# Minibinder mutants against bacterial glutamyl-tRNA amidotransferase

Target sequence: MSLKQQLTDAMKEAMKAKASERLSTIRLIRSAIKNREIDTREELDDQEVIAILGTLVKQRKESAQVYRDNQRLDLAEKEEAELLILQEFLPEPLSDEELVALIDEIIGELGATSMRDMGPVMKSVGERAQGRADGKKASGLVKARLAG

Starting binder: SSDELYDLLFELEDKLDQIADEAVRDLKHSPKKDAKKIKRKYKKKYVKEIQKFAKRFKKAVSKHGGEDSDDEEYVKKEFKPIAEEFEKLMFKV

Computed backbone of the complex, before any changes:
Amino acid sequence: MSLKQQLTDAMKEAMKAKASERLSTIRLIRSAIKNREIDTREELDDQEVIAILGTLVKQRKESAQVYRDNQRLDLAEKEEAELLILQEFLPEPLSDEELVALIDEIIGELGATSMRDMGPVMKSVGERAQGRADGKKASGLVKARLAG
Amino acid sequence: SSDELYDLLFELEDKLDQIADEAVRDLKHSPKKDAKKIKRKYKKKYVKEIQKFAKRFKKAVSKHGGEDSDDEEYVKKEFKPIAEEFEKLMFKV
């Protein structure tokens, strides 16, 4: 079952349950998918949907942090609740060991030796992790390996 | 009766999804210069489905005499973002 179909089924369940916050979050995801498909003129596959989910998660993490920094904990908690809903549709994260192994493999394959290789390495990590890697954790690990 | 109201809403969502998918495929196989015309075509199809829902919803509500007023109010509430999201989706044409 595709992620698009899973989102449709979850939307219908949330409607019947009258779960307004969950429903609103699922509608946001579906809208982002439809807008991207219209703009690109291509139907999105699951990997592309995962990329959209990743962007939405990042935005929510940043907003929650801003609200916490400004003592707006009620707004931060709202963003964090939406985060949990978004994460339900993402695959299970790589373990630390799996992420390190993936990064070392990519560095070896690309022959990456310095920070100028950061971009290509991070692009390959994103392509292979398929939404299972925390971007900040991955970038920190790659930077530690390439810094010299 | 409550099931009928939810079924109408689910049917609307399914039809709008189908229309959006058709729009993407039509845009893919058409020159870029025709994009505005194609998006207008599918905007009209969306409007027709939204109007059909409104008519069917009104009929379903009057058939049951307001007995399910909580569900009626909820379905009305959830219909609004469906109609508004359609407008945002196609407005950028």

All structures and binding outcomes described here are computed predictions, not measurements.

## 1. E85L

How does E85L, in the binder's third helix, compare with the starting design, our first incumbent?

Predicted affinity decreases. Glu85 both rests against the target's Ser31 and hydrogen-bonds to it, whereas leucine can only rest there. Binder Glu13 also loses its packing against target Met15. A nonpolar side chain is probably a poorer neighbor for the serine hydroxyl. The incumbent stays.

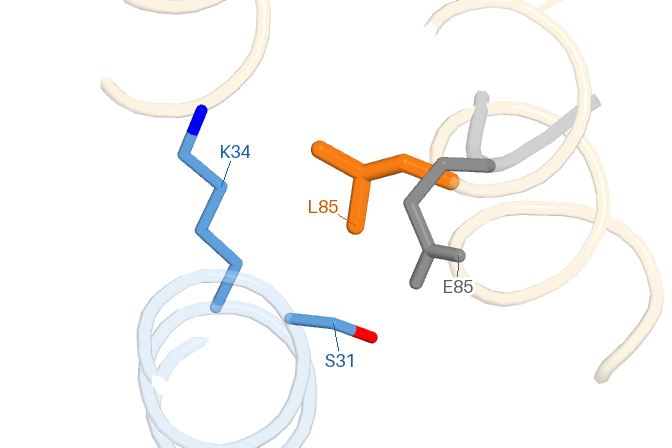
E85L beside target Ser31 and Lys34, with the old side chain gray, the new one orange and target residues blue. In every panel, a dashed line is a polar contact in that particular model; the discussion ignores those that don't recur across predictions.

## 2. V93I

What does V93I do at the binder's C-terminus?

It is predicted to boost binding. Val93 has no consistent contact, but isoleucine, one carbon larger, reaches the target's Ile38. Neighboring binder Lys92 also settles against target Asn35 and Ile38. The added nonpolar contact plausibly anchors the end of the chain. This mutant becomes the incumbent.

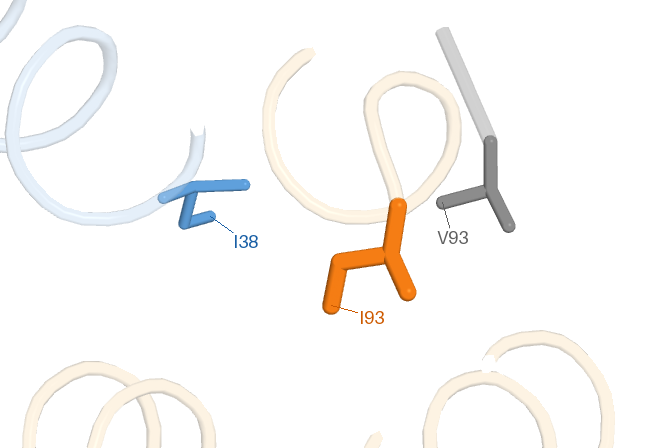
V93I with target Ile38.

## 3. D70N

Does removing a charge from the third helix with D70N matter?

Computed binding is essentially unchanged. Asp70 only grazes the target's Lys18, and asparagine does the same. The salt bridge to that lysine comes from binder Asp71, which may explain why this charge is dispensable. The incumbent keeps Asp70.

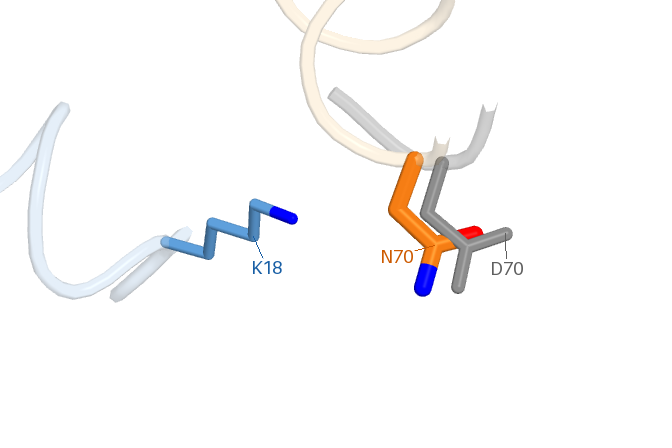
D70N with target Lys18.

## 4. K77L

How does K77L, further along the same helix, fare?

Predicted affinity holds level. Neither lysine nor leucine makes lasting contact with the target, so the new hydrophobic side chain apparently has nothing to bury itself against. The mutation is not kept.

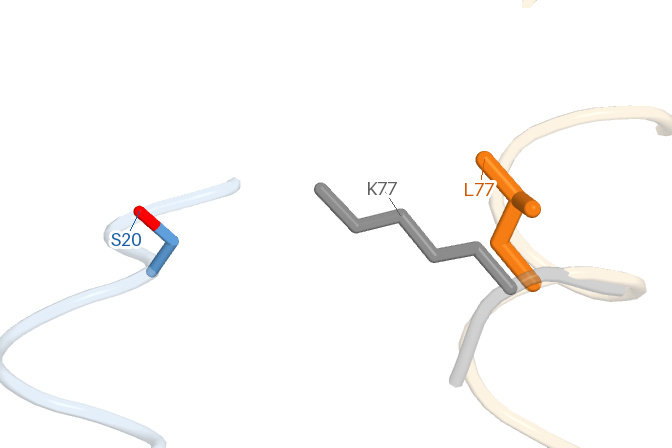
K77L with target Ser20.

## 5. L89M

What follows from L89M, which trades one nonpolar side chain for another in the third helix?

Computed binding goes down. Leu89 sits against the target's Lys34, Asn35 and Ile38, while methionine merely brushes them. Binder Lys92 also loses its packing on Asn35 and Ile38 and its salt bridge to target Asp39. Branched leucine seems to fill this spot, and support its neighbor, better than slender, flexible methionine. Leu89 stays.

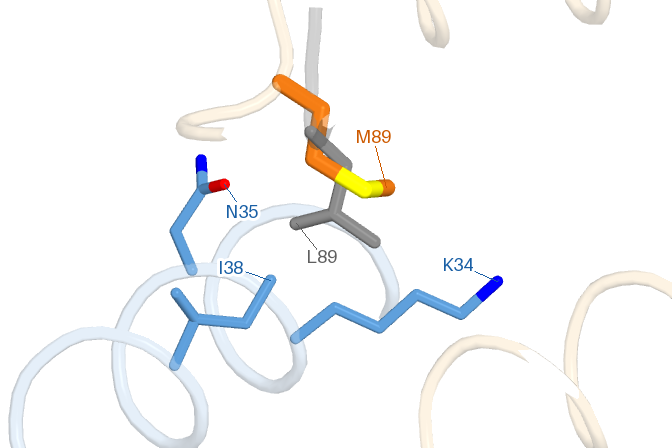
L89M with target Lys34, Asn35 and Ile38.

## 6. D3P

What is the effect of D3P, near the start of the first helix?

The calculation shows no real preference. Asp3 forms a salt bridge with the target's Lys16, and proline gives it up without making another contact. That ion pair probably contributes little, and proline is often tolerated in a helix's first turn. The incumbent is unchanged.

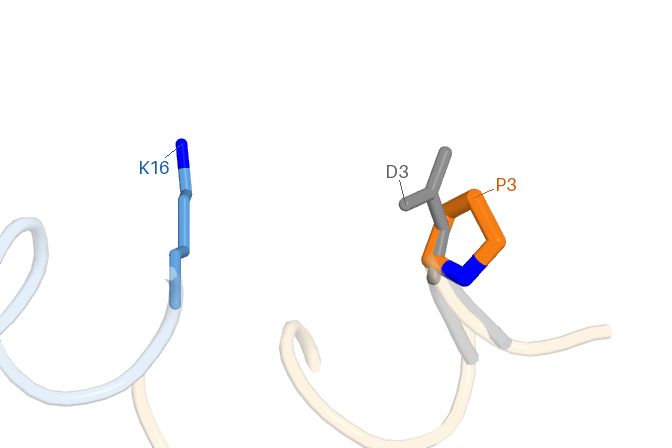
D3P with target Lys16.

## 7. K92R

Does it matter which basic residue ends the third helix, as tested by K92R?

Yes, predicted affinity increases. Both side chains lie against the target's Asn35, Ile38 and Asp39 and form a salt bridge with Asp39, while binder Leu89 actually loses contact with Asn35. The contacts alone therefore do not explain the gain, though arginine's broad guanidinium group may pair better with the carboxylate. The new incumbent carries V93I and K92R.

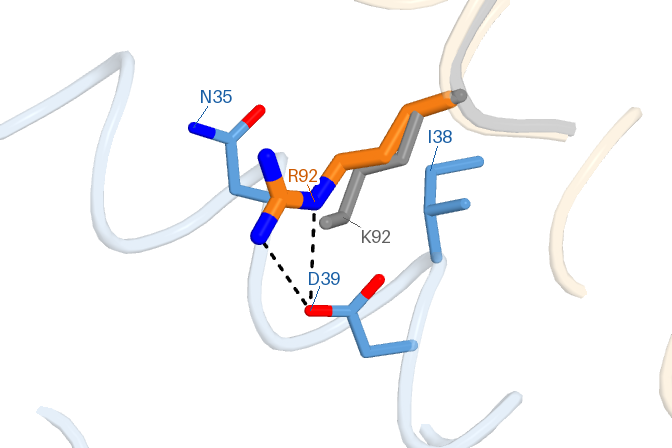
K92R with target Asn35, Ile38 and Asp39.

## 8. H64A

What happens when H64A shortens a side chain in the second helix?

Predicted affinity stays about the same. Neither histidine nor alanine engages the target. Elsewhere, binder Glu78 picks up contact with target Leu23, to no evident benefit. His64 is retained.

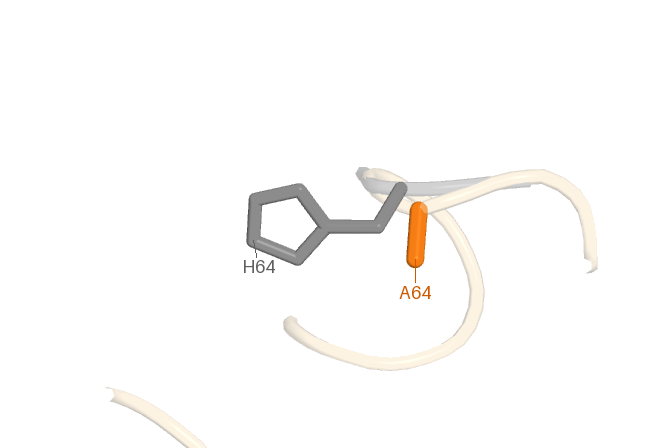
H64A, with no target residue near enough to draw.

## 9. Y6F

How does the binder respond when Y6F removes a hydroxyl from the first helix?

Computed binding hardly moves. Tyr6 leans on the target's Lys16, and phenylalanine keeps that contact while adding Met15. Binder Glu78 again meets target Leu23. The shared aromatic ring appears sufficient, with the hydroxyl making little difference. The incumbent keeps Tyr6.

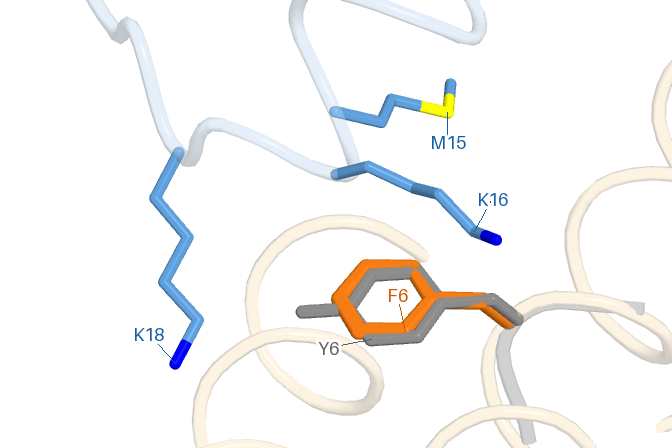
Y6F with target Met15, Lys16 and Lys18.

## 10. D17E

What comes of D17E, which lengthens an acidic side chain in the middle of the first helix?

The mutant is disfavored by the calculation. Aspartate and glutamate both form salt bridges with the target's Arg30 and Lys34. There are even additions: binder Ala20 touches Lys34, binder Asp21 pairs with it, and binder Glu85 meets target Ser31. These contacts do not account for the decline. Possibly the shorter aspartate holds its charge in place with less flexibility to give up. Asp17 remains.

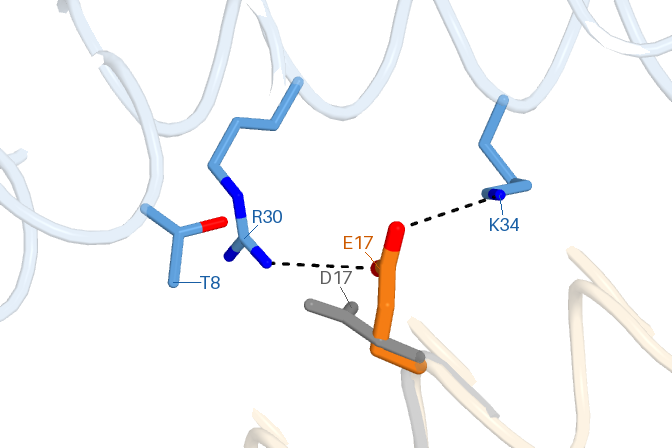
D17E with target Thr8, Arg30 and Lys34.

## 11. K48A

Does K48A, in the second helix, alter the prediction?

Predicted affinity is much as before. Position 48 has no stable contact with the target as either lysine or alanine, so no interface interaction is gained or lost. The mutation is set aside.

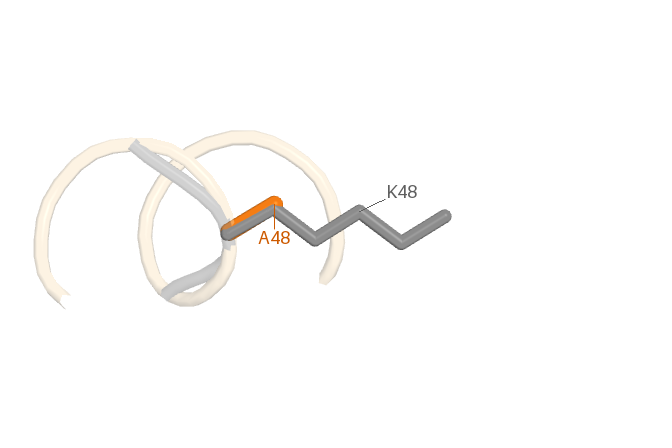
K48A, with no target residue within drawing range.

## 12. E85R

What does reversing a charge in the third helix with E85R do?

It is predicted to diminish binding. In the current incumbent Glu85 has no persistent contact, but arginine brings a positive charge close to the target's Arg30, where repulsion is likely.

The binder's first helix changes partners too. Glu13 loses its salt bridge to target Arg30, and Asp14 its bridge to target Lys12. Phe10 exchanges target Lys16 for Thr8 and Met11, and Tyr6 gains a hydrogen bond to target Lys18. With leucine also disfavored, glutamate may simply suit this polar, positively charged neighborhood best. It stays.

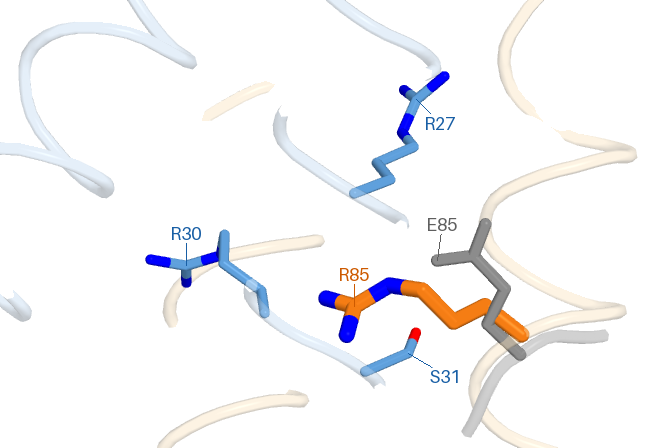
E85R with target Arg27, Arg30 and Ser31.

## 13. F86Y

How does adding a hydroxyl with F86Y, in the third helix, turn out?

Predicted affinity is lower. Phe86 has no regular contact with the target. Tyrosine reaches the target's Lys34, but binder Arg92 comes away from target Ile38. The hydroxyl may disturb packing near the end of the helix by more than the new contact repays. Phe86 is kept.

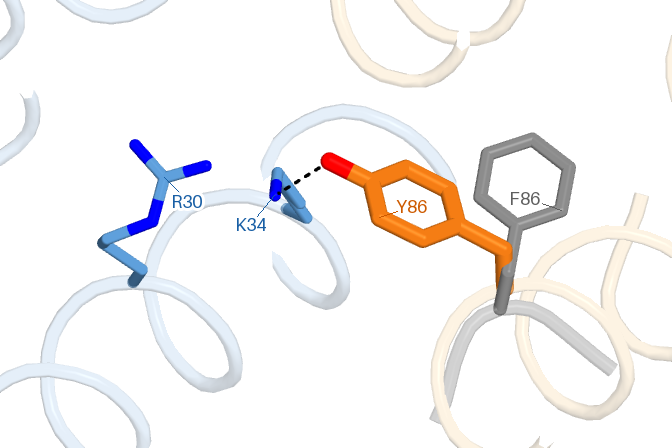
F86Y with target Arg30 and Lys34.

## 14. L27V

What results from L27V, toward the end of the first helix?

Computed binding goes down sharply. Leu27 nestles against the target's Arg41 and hydrogen-bonds to it through the backbone, whereas valine scarcely reaches it. Binder Val24 also loses target Glu37 and Arg41, and binder Asp14 loses its salt bridge to target Lys12.

New contacts from binder Tyr6 to target Met15, Glu85 to target Ser31 and Arg92 to target Asn35 (a hydrogen bond) do not compensate. Valine is shorter and less comfortable in a helix, and either trait could loosen the hold on the target's loop. The incumbent stands.

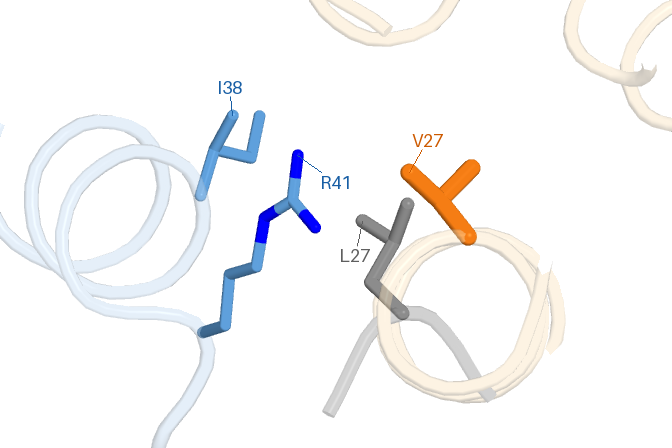
L27V with target Ile38 and Arg41.

## 15. R92Y

How does an aromatic ring fare at the end of the third helix, in R92Y?

Predicted affinity decreases. Tyrosine preserves the packing against the target's Asn35, Ile38 and Asp39, but cannot form the salt bridge with Asp39. Since lysine and arginine both make that bridge, positive charge seems useful here, with arginine its preferred form. Arg92 is retained.

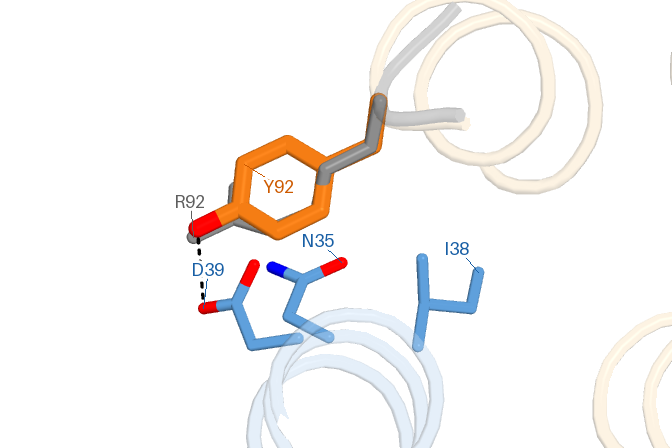
R92Y with target Asn35, Ile38 and Asp39.

## 16. E13Q

What happens when E13Q neutralizes an acid in the first helix?

The calculation rates mutant and incumbent about equally. Glu13 lies against the target's Met11 and Met15 and forms salt bridges with Arg27 and Arg30, while glutamine keeps only Met11. However, the binder's third helix takes up the abandoned partners: Pro81 touches Arg27, Ile82 touches Met15, and Glu85 pairs with Arg30. This compensation may explain the tie. Glu13 stays.

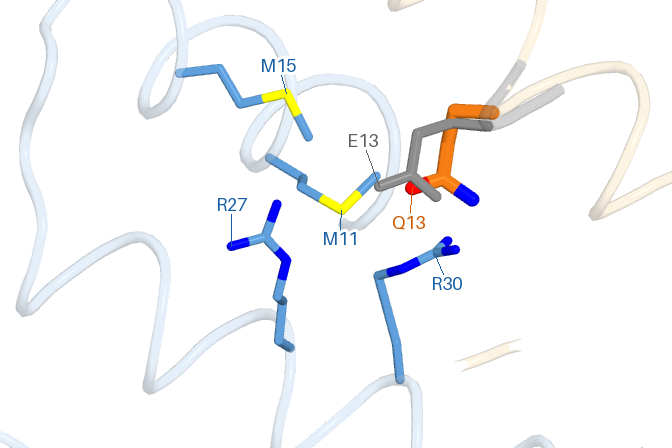
E13Q with target Met11, Met15, Arg27 and Arg30.

## 17. Y74W

What does enlarging an aromatic side chain with Y74W do in the third helix?

Predicted affinity is far lower. Tyr74 packs against the target's Met15 and Lys18 and hydrogen-bonds to the Met15 backbone. Tryptophan keeps the packing and adds target Leu23, but its hydrogen bond goes to target Ser20 instead.

In the binder's first helix, Tyr6 gains target Lys18, and Phe10 trades target Lys16 for Thr8 and Met11. The salt bridges from binder Glu13 to target Arg30 and binder Asp14 to target Lys12 disappear. The larger ring probably shifts the binder while forfeiting a well-placed backbone bond. Tyr74 remains.

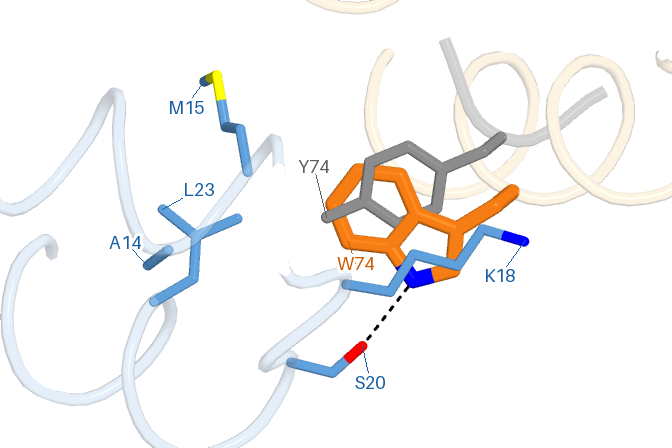
Y74W with target Ala14, Met15, Lys18, Ser20 and Leu23.

## The resulting design

The best design carries V93I and K92R. Its predicted affinity is higher than that of the starting binder, and its interface is modelled with confidence.

Final binder: SSDELYDLLFELEDKLDQIADEAVRDLKHSPKKDAKKIKRKYKKKYVKEIQKFAKRFKKAVSKHGGEDSDDEEYVKKEFKPIAEEFEKLMFRI

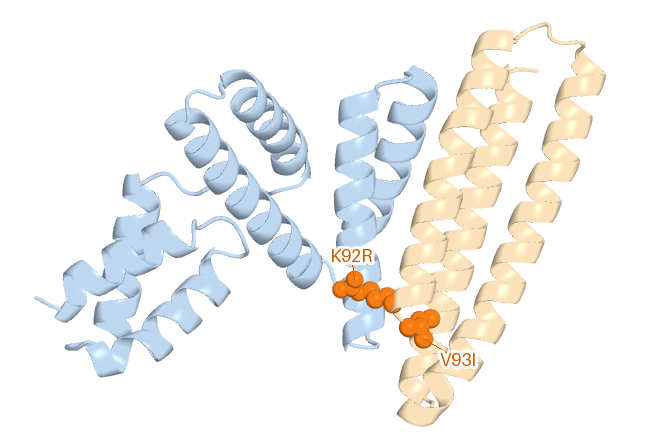
The final complex, with the target pale blue, the binder pale orange and the side chains that differ from the start as orange spheres.

## What the predictions favor

The binder's first and third helices carry the interface. The most sensitive positions tested are 27, where leucine fits against target Arg41, and 74, where tyrosine bonds to the backbone of target Met15. Around target Ile38, the predictions favor branched nonpolar side chains, Leu89 and Ile93, alongside Arg92, whose charge meets target Asp39.

The target's basic residues are matched by binder acids: Asp17 with Arg30 and Lys34, Asp14 with Lys12, Asp71 with Lys18, and Glu13 and Glu78 with Arg27. Of these, Asp17 is preferred over glutamate, Glu13 tolerates glutamine, and the rest are untested. Binder Leu9, Phe10 and Val24 supply nonpolar packing and Lys28 pairs with target Glu42, all likewise untested. Either tyrosine or phenylalanine serves at position 6, and the mutations tried at 3, 48, 64, 70 and 77 make little difference.

The predictions argue against shrinking Leu27, enlarging Tyr74, replacing Glu85 with leucine or arginine, adding a hydroxyl to Phe86, putting methionine at 89, or removing the charge at 92. Extra contacts alone are a poor guide, because this target appears to reward them only when the existing fit is preserved.